The site on this DUF1573 domain-containing protein from Cytophagales posed a mixed chemical problem: exposed leucine and phenylalanine side chains lay among asparagines, threonines and charged residues. A binder had to cover the greasy parts while leaving the polar groups with hydrogen-bond partners or access to water.

Target sequence: MRYIFLTLLSIALFSCGSNQEKSATSSLDDKLPKFEFAEDIKNTDFGTLKEGQQVEHTYKFKNAGDFPLIINNVSASCGCTIPEWPREPIGPGEEGAILVRFNSKGKQGQQFKTVTIFANTNPATTDIQFKADVEAAKDSTATGSI

Starting 80-residue minibinder: QILYFSSERLGDYLIQIQQFFRKYGEEEGGKDYYKAILYLYREDKPEPVMFEVPFEKDSEEEAERAMKELKERAEEYIQQ

All structures and outcomes here were computed, with binding predicted from a modelled interface and never measured.

The starting binder presented a three-stranded sheet. Its L14 and Y41 covered the target's L28, L32 and F67, while its Q16, Q18 and Y39 hydrogen-bonded to the target's 119–121 loop and N72. A script chose substitutions and applied them to the working design, the best one so far.

Trial 1, R9Y/K23P, outperformed the start in silico and became the working design. On the first strand, R9 had only grazed the target, whereas Y9 lay against target L28 and D29 and hydrogen-bonded to their backbone and to S27. Tyrosine offers both a flat surface and a hydroxyl, which plausibly suited this spot. Loop position 23 made no lasting contact either way, but the proline's contribution could not be separated.

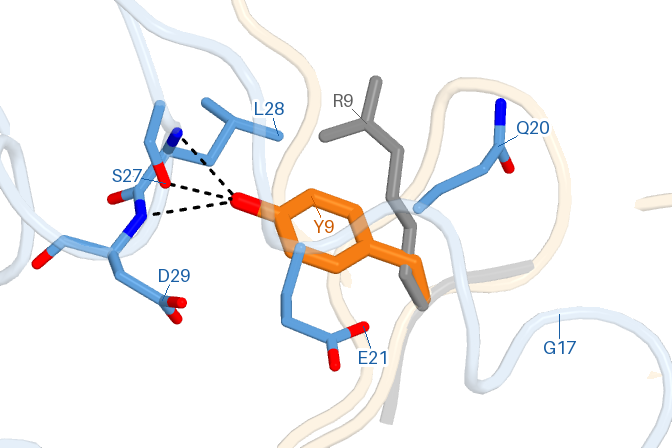
R9Y near target S27, L28 and D29, with the old binder overlaid on the new pose, the old side chain gray, the new one orange and target residues blue. In every panel, a dashed line is a polar contact in that particular model; the description keeps to bonds found in a majority of the models.

Trial 2, Y9R/L14V, underperformed badly in silico and was dropped. Arginine gave up the tyrosine's hydrogen bonds. On the second strand, L14 had reached target L28, D29 and L32, but the shorter valine reached only L28. Either loss could have mattered.

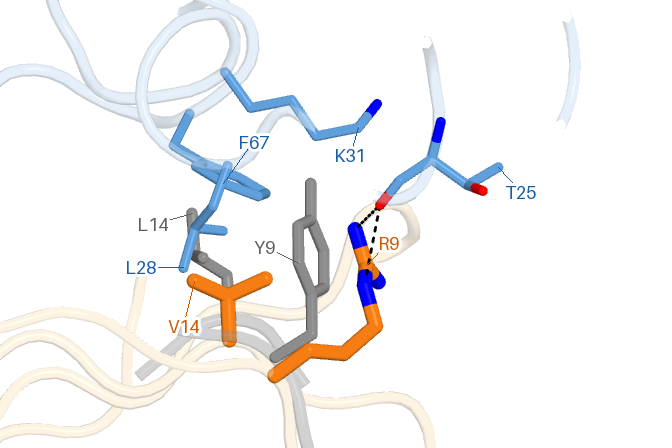
Y9R/L14V near target L28, K31 and F67, with the old binder overlaid on the new pose.

In trial 3, L3D/E8I/K71P was computed to be strongly unfavorable. Binder D3 traded the leucine's contact with target Y3 for a hydrogen bond to target T125, but binder I2 and F5 lost their hold around target A124 and T125. Positions 8 and 71 lost only faint contacts, though a proline at 71 may have disrupted the binder's helix.

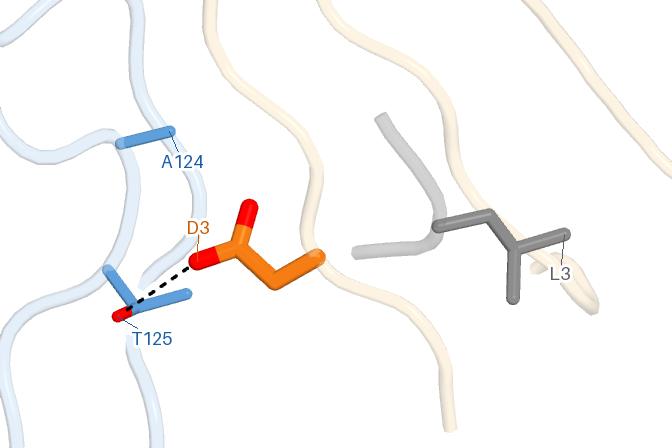
L3D beside target A124 and T125, with the old binder overlaid on the new pose.

Trial 4, E8K, came out level in the prediction and was not kept. This first-strand side chain brushed target F14 before and target E21 afterward, apparently too peripheral for a charge reversal to matter.

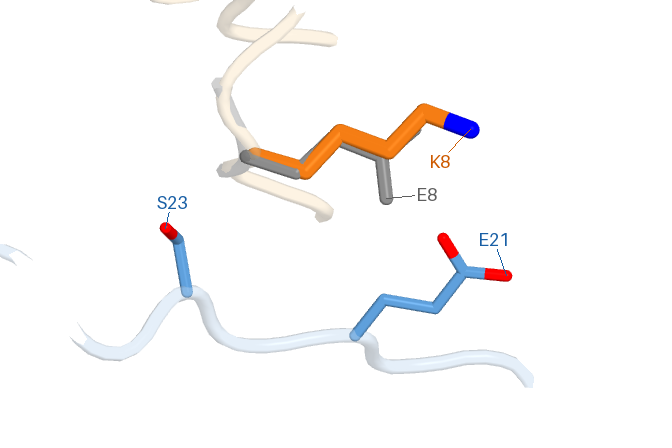
E8K near target E21 and S23, with the old binder overlaid on the new pose.

L14F/E26N, trial 5, came out far behind in the prediction. The binder's new phenylalanine still met target L28 and L32 but lost D29, and binder I2 slipped off target F118 and T125. The ring may have been too bulky, although loop position 26 also lost its faint contacts.

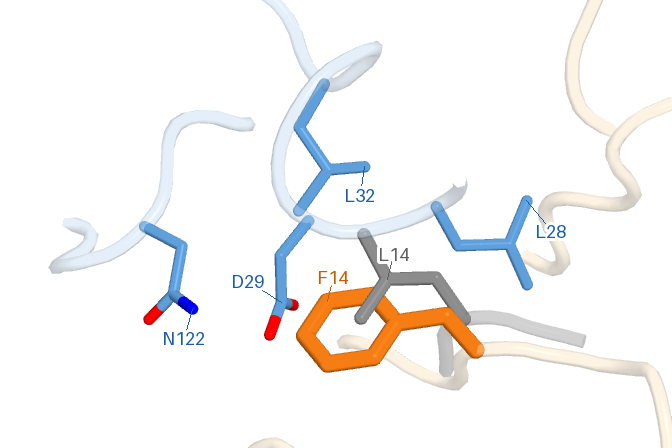
L14F among target L28, D29 and L32, with the old binder overlaid on the new pose.

Trial 6, S7L, was computed to be favorable and was carried forward. Serine on the first strand had hardly reached target D29, whereas leucine settled against target L32. Binder Q16 also regained a backbone hydrogen bond to target N120, while binder F5 loosened. This lone substitution suggested that covering more of the exposed leucine was worthwhile.

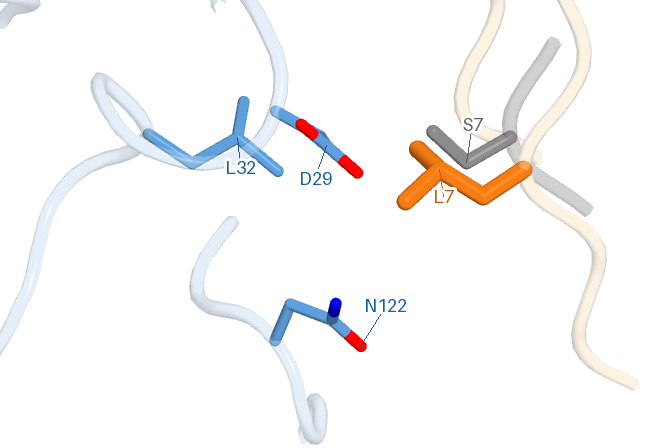
S7L with target D29, L32 and N122.

Trial 7 combined Y9T/L14M/E43D and underperformed by a wide margin in silico. Threonine touched target L28 but made none of the tyrosine's hydrogen bonds. Methionine exchanged target D29 for F67, and aspartate preserved the salt bridge to target K31. Binder Q16 also lost its bond to target T121, so the blame could not be assigned.

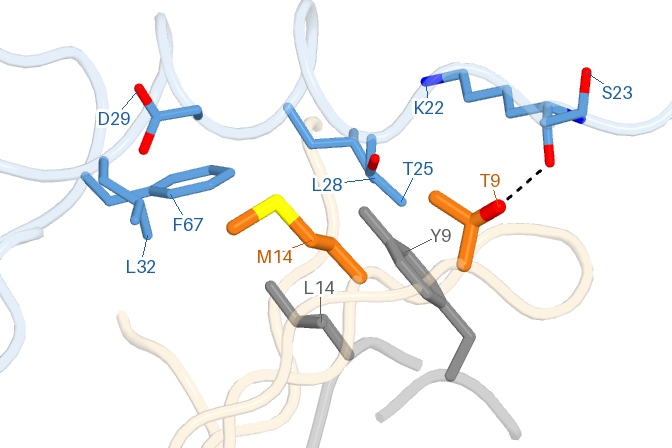
Y9T/L14M near target L28, D29, L32 and F67.

Y9L/Y41L/P48V came out behind in the prediction in trial 8. Binder L9 made no lasting contact. On the third strand, L41 kept target F67 and picked up P68, but lost L32 and the hydrogen bond to N120. Binder V48 extended its loop's reach from target P68 to I70 and P89, which evidently did not make up for the losses.

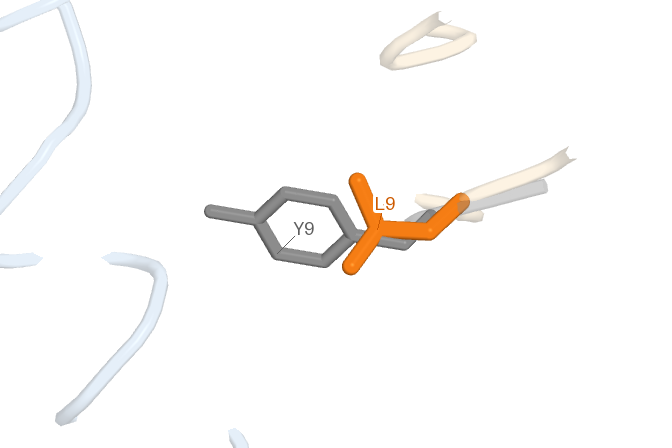
Y9L, with the old binder overlaid on the new pose and no target residue close enough to draw.

Trial 9, R22A, made no appreciable difference in silico and was set aside. The loop arginine had rested against target N73, which alanine only skimmed, so that contact seemed dispensable.

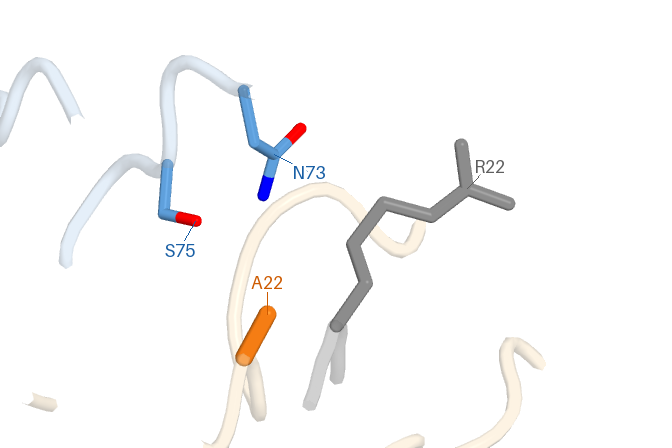
R22A near target N73 and S75.

For trial 10, F5H/D12F, the computed result was very unfavorable. Histidine lost the phenylalanine's slight contact with target N122, and the new ring at loop position 12 only grazed target L28, as aspartate had. Binder Q16 lost its bond to target N120, but these modest changes did not clearly explain so large a drop.

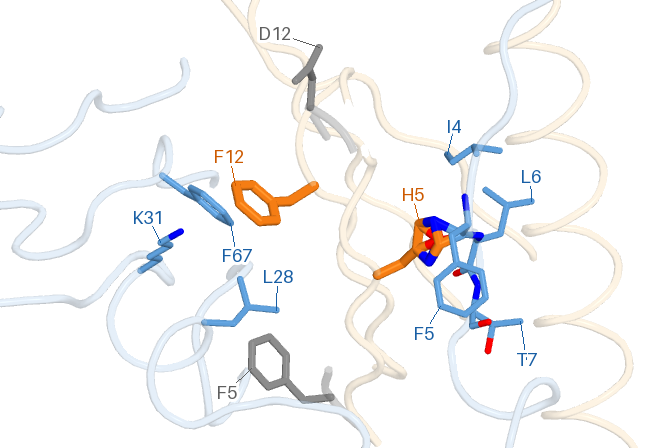
F5H/D12F with target residues including L28, K31 and F67, the old binder overlaid on the new pose.

Trial 11, M67H, left the prediction essentially unchanged and was not adopted. Neither side chain at this binder helix position engaged the target persistently.

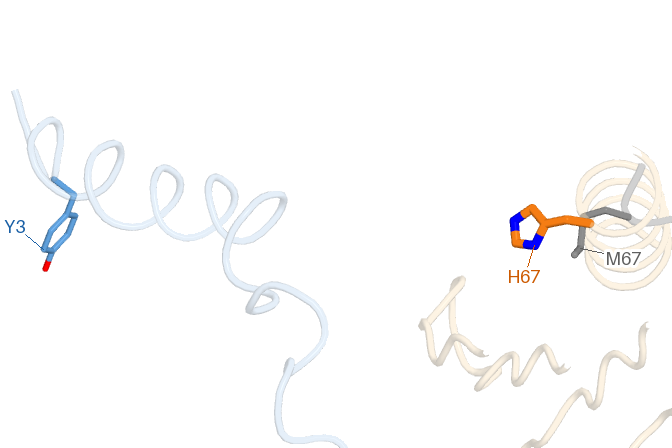
M67H with target Y3.

Trial 12, Y41V/E43R/E64N, fell far behind in the prediction, and the binder could not be placed reliably. Binder Y41 had spanned target L32, F67 and N120, which valine is probably too short to do. Arginine put a positive charge where E43 had paired with target K31. Helix position 64 had been outside the interface.

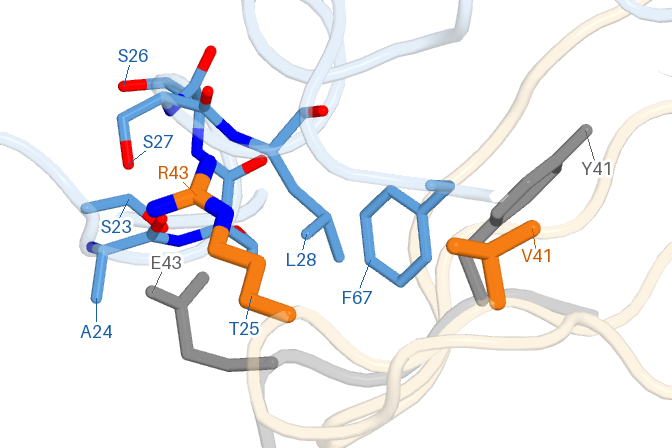
Y41V/E43R overlaid on the earlier pose, near target S27, L28 and F67.

F5W, in trial 13, was computed to be neutral and was not retained. Tryptophan leaned on target N122 more fully than phenylalanine had, suggesting that extra ring area alone bought little.

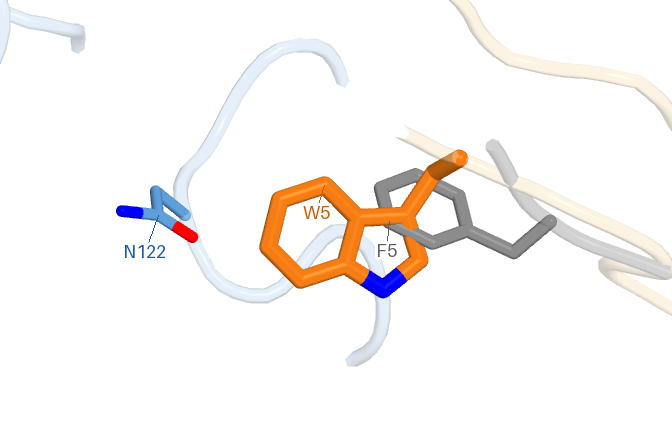
F5W beside target N122.

Trial 14, F5Y/F21P/I37V, came out ahead in the prediction and became the working design. Binder Y5 hydrogen-bonded to target N122 and lay against both it and A124. At position 21, where phenylalanine had made no lasting contact, proline met target F118 and the backbone hydrogen-bonded to target N73. Binder P23 now reached N73 too, while V37 drew back from target N72. The new bonds at either position could have driven the gain.

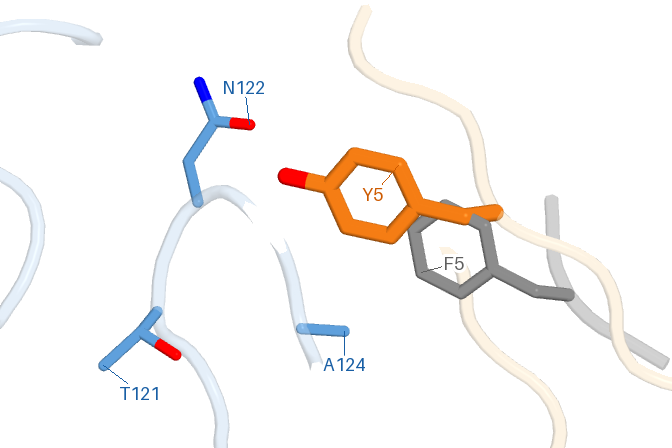
F5Y with target T121, N122 and A124.

In trial 15, Q18A/R22A/Y24E outperformed the working design in silico and replaced it. Alanine at second-strand position 18 surrendered a hydrogen bond to the backbone of target A119 and most of the contact with A124. Binder position 22 still only skimmed target N73, and 24 stayed out of contact. The contacts did not explain the improvement.

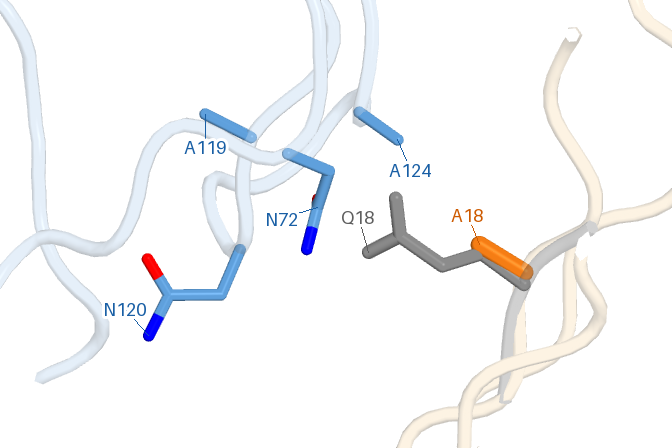
Q18A near target N72, A119, N120 and A124.

Trial 16, Y9R, performed about equally in silico, so tyrosine stayed. Arginine lost the hydrogen bonds to target L28 and D29 and only grazed L28, while binder I2 gained contact with target F118. Those bonds were therefore dispensable in this background. That cast suspicion on L14V in trial 2, although the interface had changed since then.

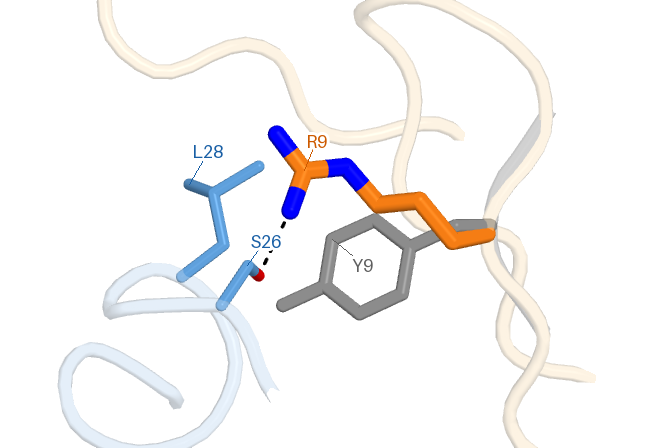
Y9R near target S26 and L28, with the old binder overlaid on the new pose.

A18G/Y39K/Y41N, trial 17, was computed to be severely unfavorable and yielded no trustworthy binding arrangement. Binder Y39 had hydrogen-bonded to target N72 and rested on N120, alongside Y41. Removing both rings probably stripped the center of the interface, and glycine at 18, replacing a marginal contact, may have weakened its strand.

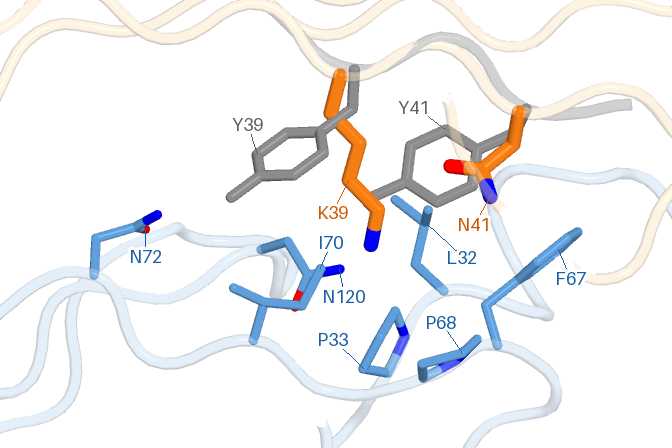
Y39K/Y41N overlaid on the earlier pose, near target L32, F67, N72 and N120.

Trial 18, D12E/Y41D, underperformed heavily in silico, with the binder docking differently. Neither new side chain held the target. Binder D12 had had little contact to lose, so the likelier cause was placing a short, charged aspartate where tyrosine had covered target L32 and F67.

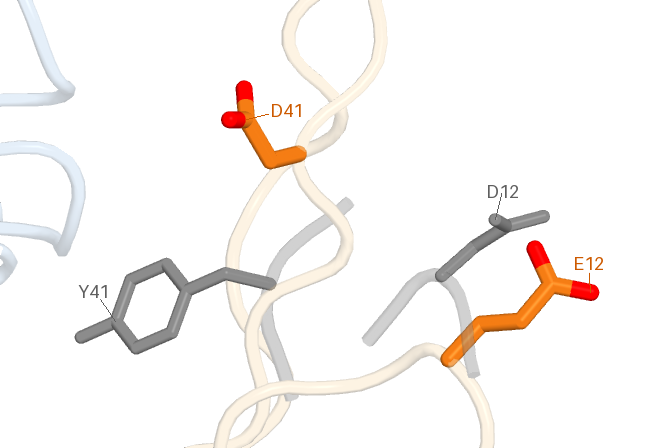
D12E/Y41D, with the old binder overlaid on the new pose and no target residue close enough to draw.

With A22G/E43I/E47V, trial 19 came out far behind in the prediction. Isoleucine could not form the salt bridge to target K31, and binder Y9 and L14 loosened from target D29. Binder G22 still skimmed target N73, while V47 lost a faint contact with target P68. The missing charge pair was a plausible cause, though it was never tested alone.

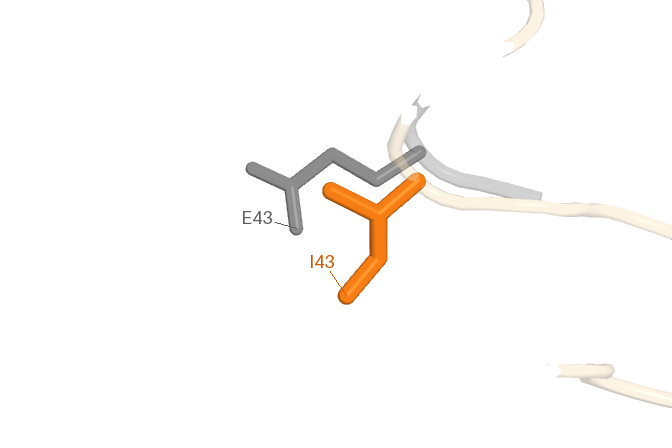
E43I, with the old binder overlaid on the new pose and no target residue close enough to draw.

The best design overall came from trial 15 and carried F5Y/S7L/R9Y/Q18A/F21P/R22A/K23P/Y24E/I37V. It far outperformed the start in silico, with a confidently predicted interface.

Final sequence: QILYYSLEYLGDYLIQIAQFPAPEGEEEGGKDYYKAVLYLYREDKPEPVMFEVPFEKDSEEEAERAMKELKERAEEYIQQ

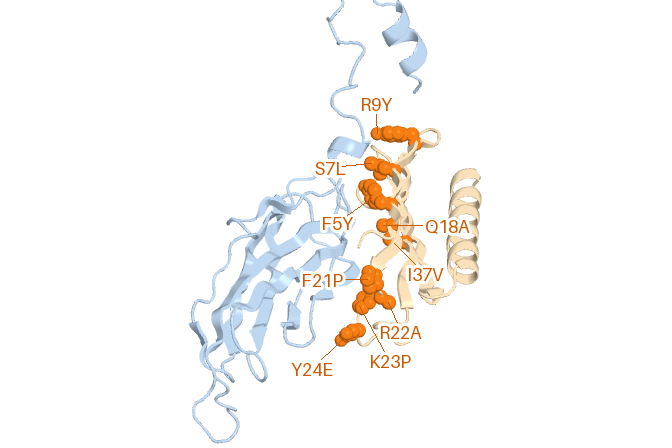
The final complex, with the target pale blue, the binder pale orange and side chains that differ from the start as orange spheres.

The predictions favored a binder that covered the target's L28, L32 and F67 with leucines at 7 and 14 and tyrosine at 41. Around the target's N72 and 120–122 loop, they favored side chains that could both pack and hydrogen-bond: Y5, Q16, Y39 and Y41. Binder F20 and P21 covered target F118, and an acid at 43 paired with target K31. Binder Y9 added hydrogen bonds but was ultimately replaceable, and long side chains at 18 and 22 were unnecessary.

The changes to avoid were shrinking or charging binder Y41, replacing L14, and removing the acid at 43. Every variant containing one of these came out behind in the prediction, though always alongside other substitutions, so the evidence lay in the repeated pattern.